# Side-chain changes in a minibinder against ribosomal RNA large subunit methyltransferase H

Target, from Cyanobacteriota: MLNPSRFRILAIGKVRKSWIQNGLEVYRKRLPGLSITEIRDGDIKKESRAIISSIKKDELLIALCEEGEKFTSMDFSHWLQNLGSSRIVFAIGGTNGLSQEVKTSADLCISLSALTFPHEMARLILAEQLYRAISIAKGSPYHRE

Starting binder: QSPNESLFDFLSEEDQQEAAKALMKAEGQEEQFDALLELAKQHGLKDTFIEAEKELIEKNPEKLAKVLQ

Modelled complex:
Amino acid sequence: MLNPSRFRILAIGKVRKSWIQNGLEVYRKRLPGLSITEIRDGDIKKESRAIISSIKKDELLIALCEEGEKFTSMDFSHWLQNLGSSRIVFAIGGTNGLSQEVKTSADLCISLSALTFPHEMARLILAEQLYRAISIAKGSPYHRE
Amino acid sequence: QSPNESLFDFLSEEDQQEAAKALMKAEGQEEQFDALLELAKQHGLKDTFIEAEKELIEKNPEKLAKVLQ
């Protein structure tokens, strides 16, 4: 069963745009148990160490990067459903992206979009895609809207 | 005036929310491109979108064909 408490998001930097903060709050309420942790932006080596050191032994690390694997919402939901009971950590870089060290350490790299958008939106898009993936798993009408 | 800008940088806050919803509603990344191109056209921002996504368009003949329509 796909449960939001299995997911945590590690994101570099702060969300400054209020509409993005408001959107995240909507999905945070819809995804009880999801955690979103902001890591202080800085030099990329410090960011990388903070991400990697926070990963627990039984967690899968998924890095968000533009060269990562691309999914439809259906494929993403099915892929998440097939990961068994593992806890999953999604890492999102700041303005400078994620280092090669983080990408190499990750169990998988995925891409949410090839399009250009403000980097703080990646958190919002990911939260929505996780909600959509759970809705698909339940057969909920949210995905069909 | 460096154009590292997304289409979003040229939209009002309300229109940014509309664009984000369209992007998230798309089933995959090809549909994301189509949705933002259409939204850009609706706001008179087609040329802005083309400049913002220049590298993606140049690498993808199918996307180039779509923006030339």
């Amino acid at each position: 069963m796909l449960n939001p408490s299995r997911f945590r998001i590690l994101a570099i930097g702060k969300v400054r745009k209020s509409w993005i903060q408001n959107g995240l709050e909507v999905y945070r309420k819809r995804l009880p148990g999801l955690s979103i942790t902001e890591i202080r932006d800085g030099d990329i080596k410090k960011e990388s160490r903070a991400i990697i050191s926070s990963i627990k032994k039984d967690e899968l690390l998924i890095a968000l990067c533009e060269e990562g694997e691309k999914f439809t919402s259906m494929d993403f939901s099915h892929w998440l459903q097939n990961l068994g009971s593992s806890r999953i950590v999604f890492a999102i870089g700041g303005t400078n992206g994620l280092s090669q060290e983080v990408k190499t350490s990750a169990d998988l790299c995925i891409s949410l979009s090839a399009l250009t958008f403000p980097h703080e939106m990646a958190r919002l898009i990911l939260a929505e895609q996780l909600y959509r993936a759970i809705s698909i798993a339940k057969g909920s009408p949210y995905h069909r809207e | 005036q460096s154009p590292n800008e997304s289409l979003f940088d040229f939209l009002s806050e309300e229109d940014q929310q509309e664009a984000a919803k369209a992007l998230m509603k798309a089933e995959g990344q090809e549909e994301q491109f189509d949705a933002l191109l259409e939204l850009a056209k609706q706001h008179g921002l087609k040329d802005t979108f083309i400049e913002a996504e220049k590298e993606l368009i140049e690498k993808n003949p199918e996307k180039l064909a779509k923006v030339l329509q």

All structures and binding effects here came from computation, and none was measured.

## S6T

With S6T introduced, the binder's predicted affinity fell. The binder's loop residue Ser6 lay against target Thr116 and Phe117, and threonine's extra methyl extended that contact to Pro118. Elsewhere, however, binder Glu27 and Gln29 lost hydrogen bonds to the target backbone and Met24 left target Ile125, which may have outweighed the gain. The starting design remained the reference.

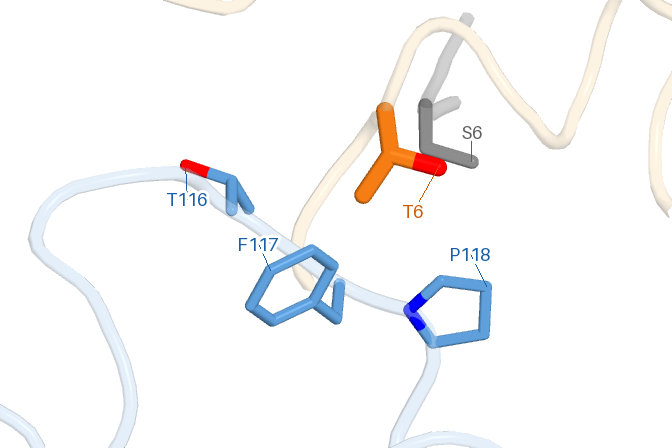
S6T beside target Thr116, Phe117 and Pro118, with the old side chain gray, the new one orange and target residues blue. The close-ups each come from a single predicted structure, whose polar contacts are dashed; only those that persist from model to model count as bonds in the text.

## F33L

Under F33L, modelled binding was much worse. Phe33, in the binder's second helix, had rested on target Leu115, and the leucine variant could not be placed reliably on the target. Leucine is also hydrophobic, so the ring's size or shape probably mattered.

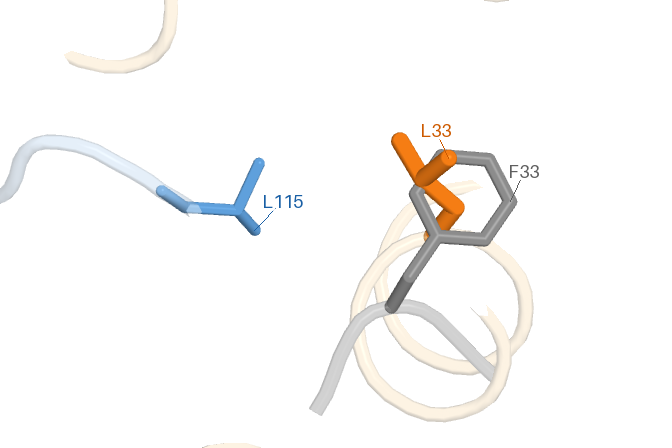
F33L next to target Leu115.

## S6T and L23F

Flag on S6T with L23F: a predicted affinity gain. Thr6 again reached target Pro118. In the binder's first helix, Leu23 had only grazed target Phe117 and Ile125, whereas the larger phenylalanine settled against Ser113 and Ile125. Binder Glu27 also traded its backbone bond to target Ser73 for a salt bridge with Arg132.

Since S6T alone had hurt, better filling by Phe23 was the likelier cause, though L23F was never tested separately. This candidate became the reference, carrying both changes forward.

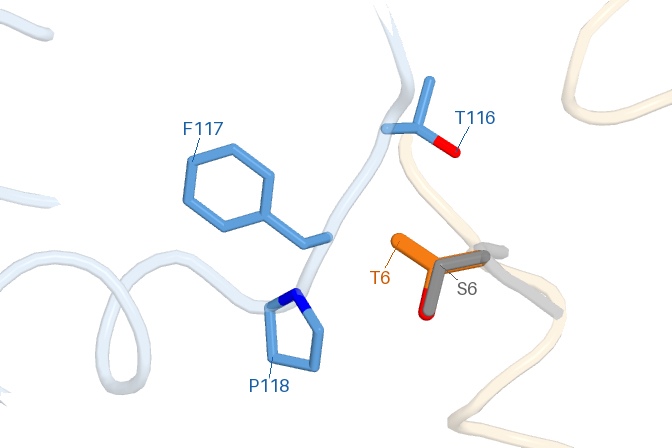
S6T with target Thr116, Phe117 and Pro118.

## E53N

With E53N, computed affinity dropped sharply. Glu53, in the binder's third helix, had lain against target Leu115 and Thr116, hydrogen bonding to both the backbone and side chain of Thr116. The shorter, neutral asparagine kept only the backbone bond, suggesting that glutamate's reach and carboxylate both helped.

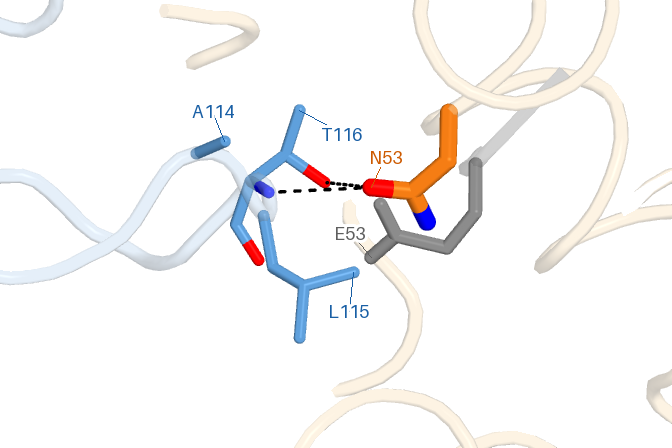
E53N near target Ala114, Leu115 and Thr116.

## A20R

Under A20R, predicted binding was far worse. Ala20, in the binder's first helix, had nestled against target Trp19 and Met121. No dependable complex emerged with arginine, plausibly because a long, charged side chain could not fit that hydrophobic spot.

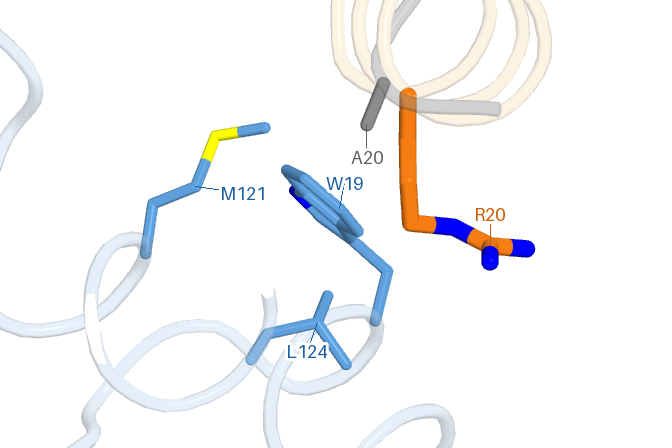
A20R among target Trp19, Met121 and Leu124.

## F8M

Flag on F8M: a large predicted affinity loss. The binder's loop residue Phe8 had covered target Phe117, Pro118 and Met121. Methionine retained Pro118 and Met121 but missed Phe117, and binder Phe33 also lost target Leu115. A flexible chain seemed a poor substitute for a flat ring.

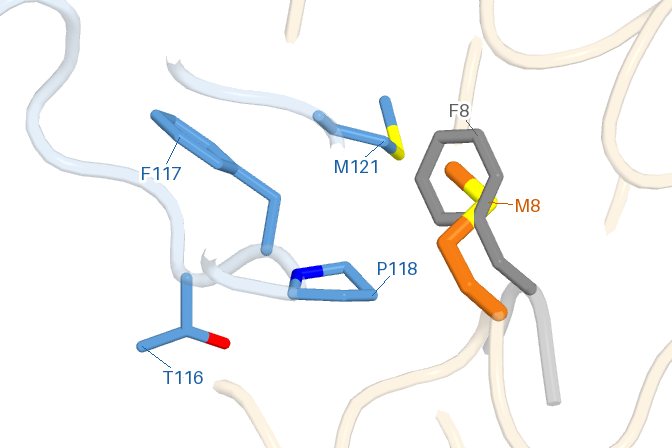
F8M with target Thr116, Phe117, Pro118 and Met121.

## L36R

With L36R in place, modelled affinity fell steeply. Leu36, in the binder's second helix, had only brushed target Leu115, yet the arginine variant had no trustworthy binding mode. So light a contact hardly explained the loss. Arginine may have brought charge into a hydrophobic area or disturbed the binder's own packing.

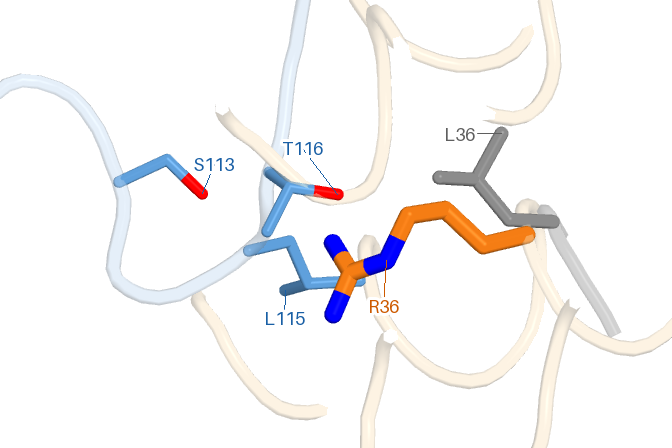
L36R, laid onto the earlier design's pose, near target Ser113, Leu115 and Thr116.

## E13M and Q32E

Under E13M and Q32E together, computed binding was much poorer, and the binder's placement became uncertain. Binder Glu13, in the first helix, had leaned on target Trp19, while Gln32, in the second, had hydrogen bonded to target Ser113. The pair removed a negative charge at one site and added one at the other, so neither change could be blamed individually.

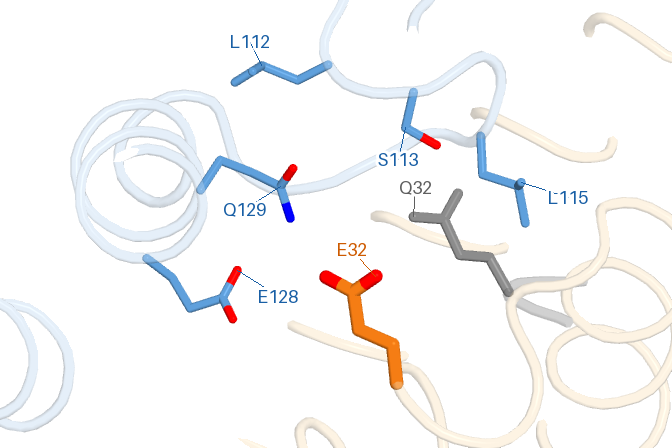
Q32E, laid onto the earlier design's pose, with target Leu112, Ser113, Leu115, Glu128 and Gln129.

## M24S

Flag on M24S: a large loss of predicted affinity. Met24, in the binder's first helix, had stretched across target Leu124, Ile125 and Glu128, with its backbone bonded to Arg132. The serine variant gave no convincing complex, probably because a small, polar group left that surface uncovered.

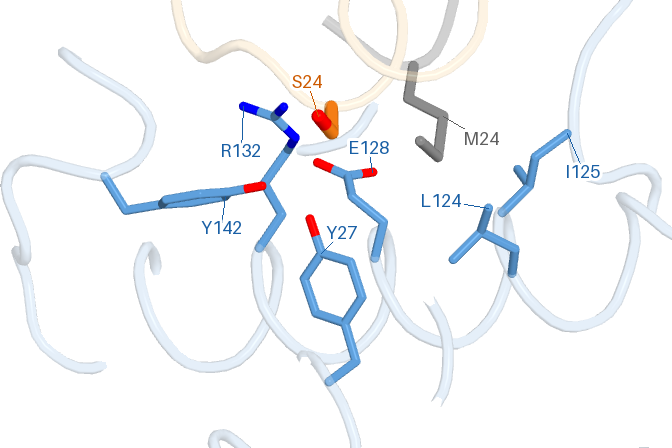
M24S with target Tyr27, Leu124, Ile125, Glu128, Arg132 and Tyr142.

## M24Q and L56M

With M24Q and L56M introduced, expected affinity fell a long way, and the model could not settle on a bound arrangement. Glutamine offered roughly methionine's length but put a polar amide by target Leu124 and Ile125. Binder Leu56, in the third helix, had touched target Ala114 and Leu115. Lost hydrophobicity at position 24 would fit the M24S result, but L56M could also have contributed.

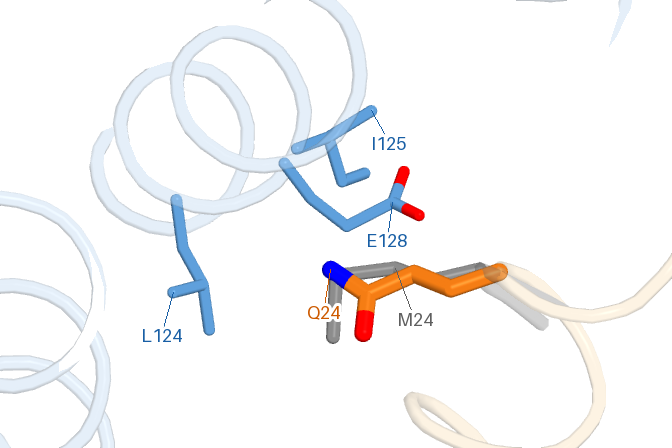
M24Q beside target Leu124, Ile125 and Glu128.

## Q16M

Under Q16M, modelled binding was markedly worse. Gln16, in the binder's first helix, had both lain against target Trp19 and hydrogen bonded to it. Methionine preserved the packing but lost the bond, pointing to the amide as the valuable part.

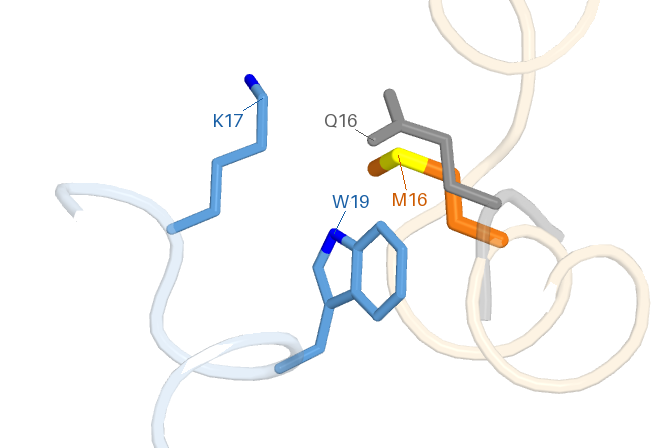
Q16M near target Lys17 and Trp19.

## Q29E

Flag on Q29E: a computed affinity gain. Binder residue 29, in the second helix, touched target Ala114 both before and after, while binder Thr6 lost target Pro118. These contacts did not explain the improvement, although the new negative charge may have suited nearby target Lys70. This candidate became the reference.

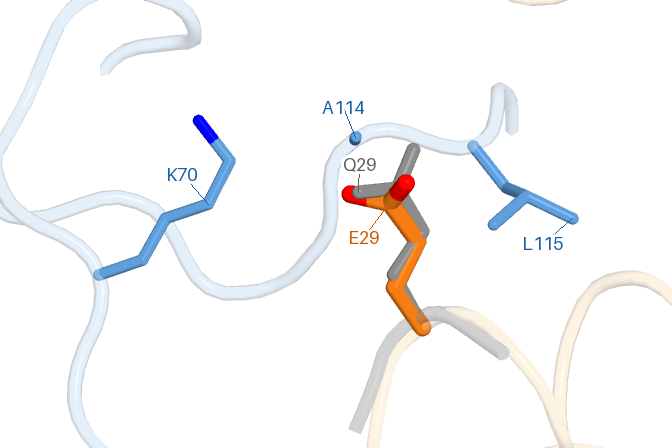
Q29E with target Lys70, Ala114 and Leu115.

## Q32K

With Q32K added, predicted affinity rose. Binder Gln32 had hydrogen bonded to target Ser113 and rested on Leu115, and lysine only skimmed both. However, binder Phe23 gained target Leu115, and binder Glu27 gained packing and a hydrogen bond with target His143. The benefit may therefore have come indirectly, through the neighbours. Q32K was carried into the new reference.

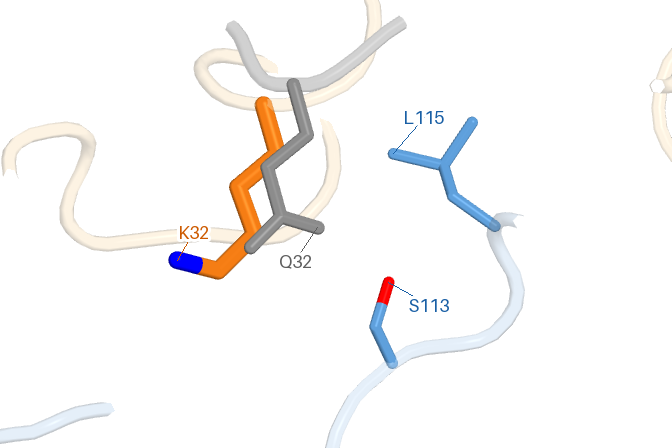
Q32K next to target Ser113 and Leu115.

## F10Y

Under F10Y, computed binding was essentially unaffected. Neither ring at this binder loop position made lasting contact with the target, so the added hydroxyl apparently had nothing there to engage. Binder Glu27 and Phe49 lost some packing without evident cost. The reference kept Phe10.

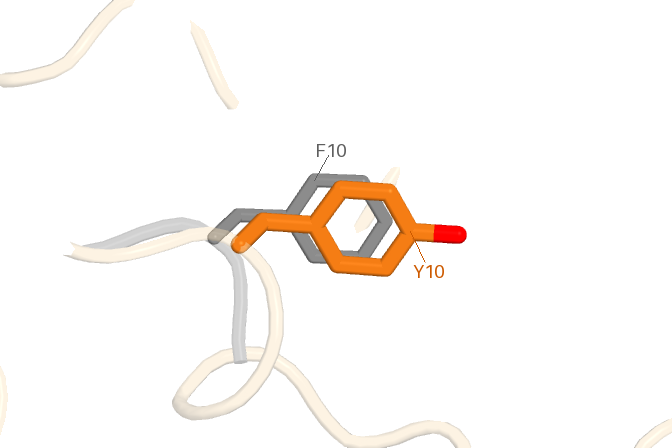
F10Y, with no target residue close enough to be drawn.

## F8T

Flag on F8T: a steep drop in predicted affinity. Threonine at binder position 8 touched only target Pro118, giving up Phe117 and Met121. New hydrogen bonds from binder Met24 and Lys32 did not compensate. As with F8M, removing the ring removed the contact with target Phe117, a likely shared cause.

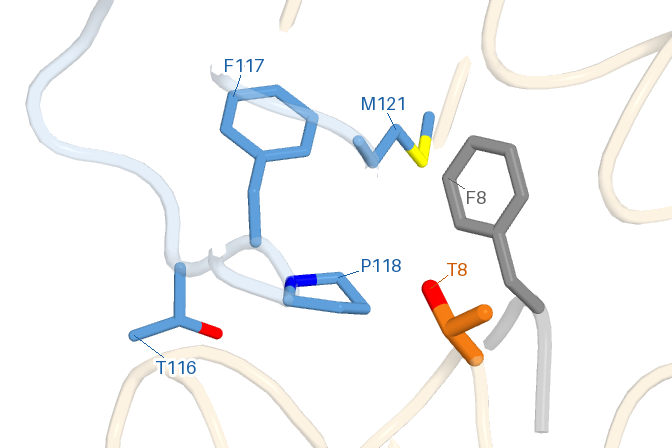
F8T with target Thr116, Phe117, Pro118 and Met121.

## E53K

With E53K introduced, modelled affinity fell heavily. Lysine still touched target Leu115 but, unable to accept hydrogen bonds as glutamate does, lost its hold on Thr116. The binder's N-terminal loop also rearranged, with Asn4 meeting target Thr116 as Thr6 left it. Together with E53N, this suggested that the site needed both length and an acceptor.

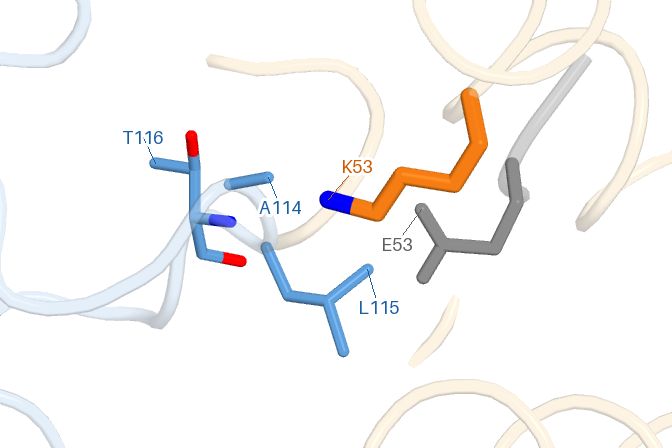
E53K near target Ala114, Leu115 and Thr116.

## The final design

The best design carried S6T, L23F, Q29E and Q32K, and was predicted to bind far better than the start, with a confidently modelled interface.

Final binder: QSPNETLFDFLSEEDQQEAAKAFMKAEGEEEKFDALLELAKQHGLKDTFIEAEKELIEKNPEKLAKVLQ

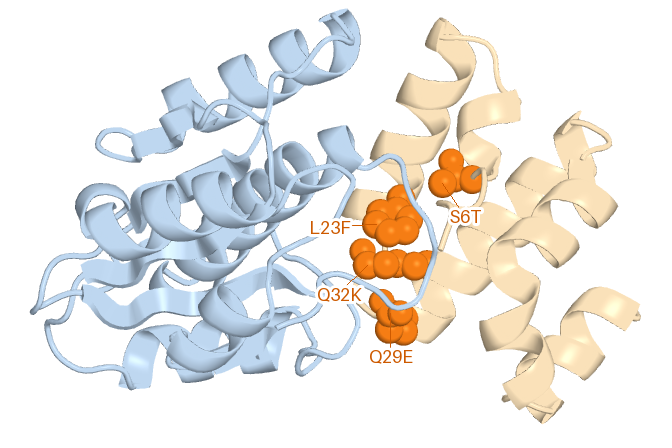
The whole final complex, with the target pale blue, the binder pale orange and side chains that differ from the start as orange spheres.

## What the predictions favored

The target loop from Ser113 to Pro118 and the helical face holding Met121, Leu124 and Ile125 were best met by large hydrophobic side chains. On the binder, that meant Phe8 over target Phe117, Phe23 between target Leu115 and Ile125, Phe33 on target Leu115, and Met24 across target Leu124 and Ile125. Binder Phe49 and Leu56 added to the cover of target Leu115, and small Ala20 suited the spot by target Trp19 and Met121.

The favored polar groups were binder Gln16, bonded to target Trp19, and binder Glu53, bonded to target Thr116. In the final model, binder Glu27 engaged target His143, while binder Glu29 lay against target Lys70 and hydrogen bonded to Ser113 and the Ala114 backbone. Lysine was preferred to glutamine at binder position 32 despite little direct contact, and Thr6 showed no benefit alone.

The predictions argued against replacing the rings at binder positions 8 and 33, putting a small polar residue at 24, introducing arginine at 20 or 36, or giving up the hydrogen bonds at 16 and 53.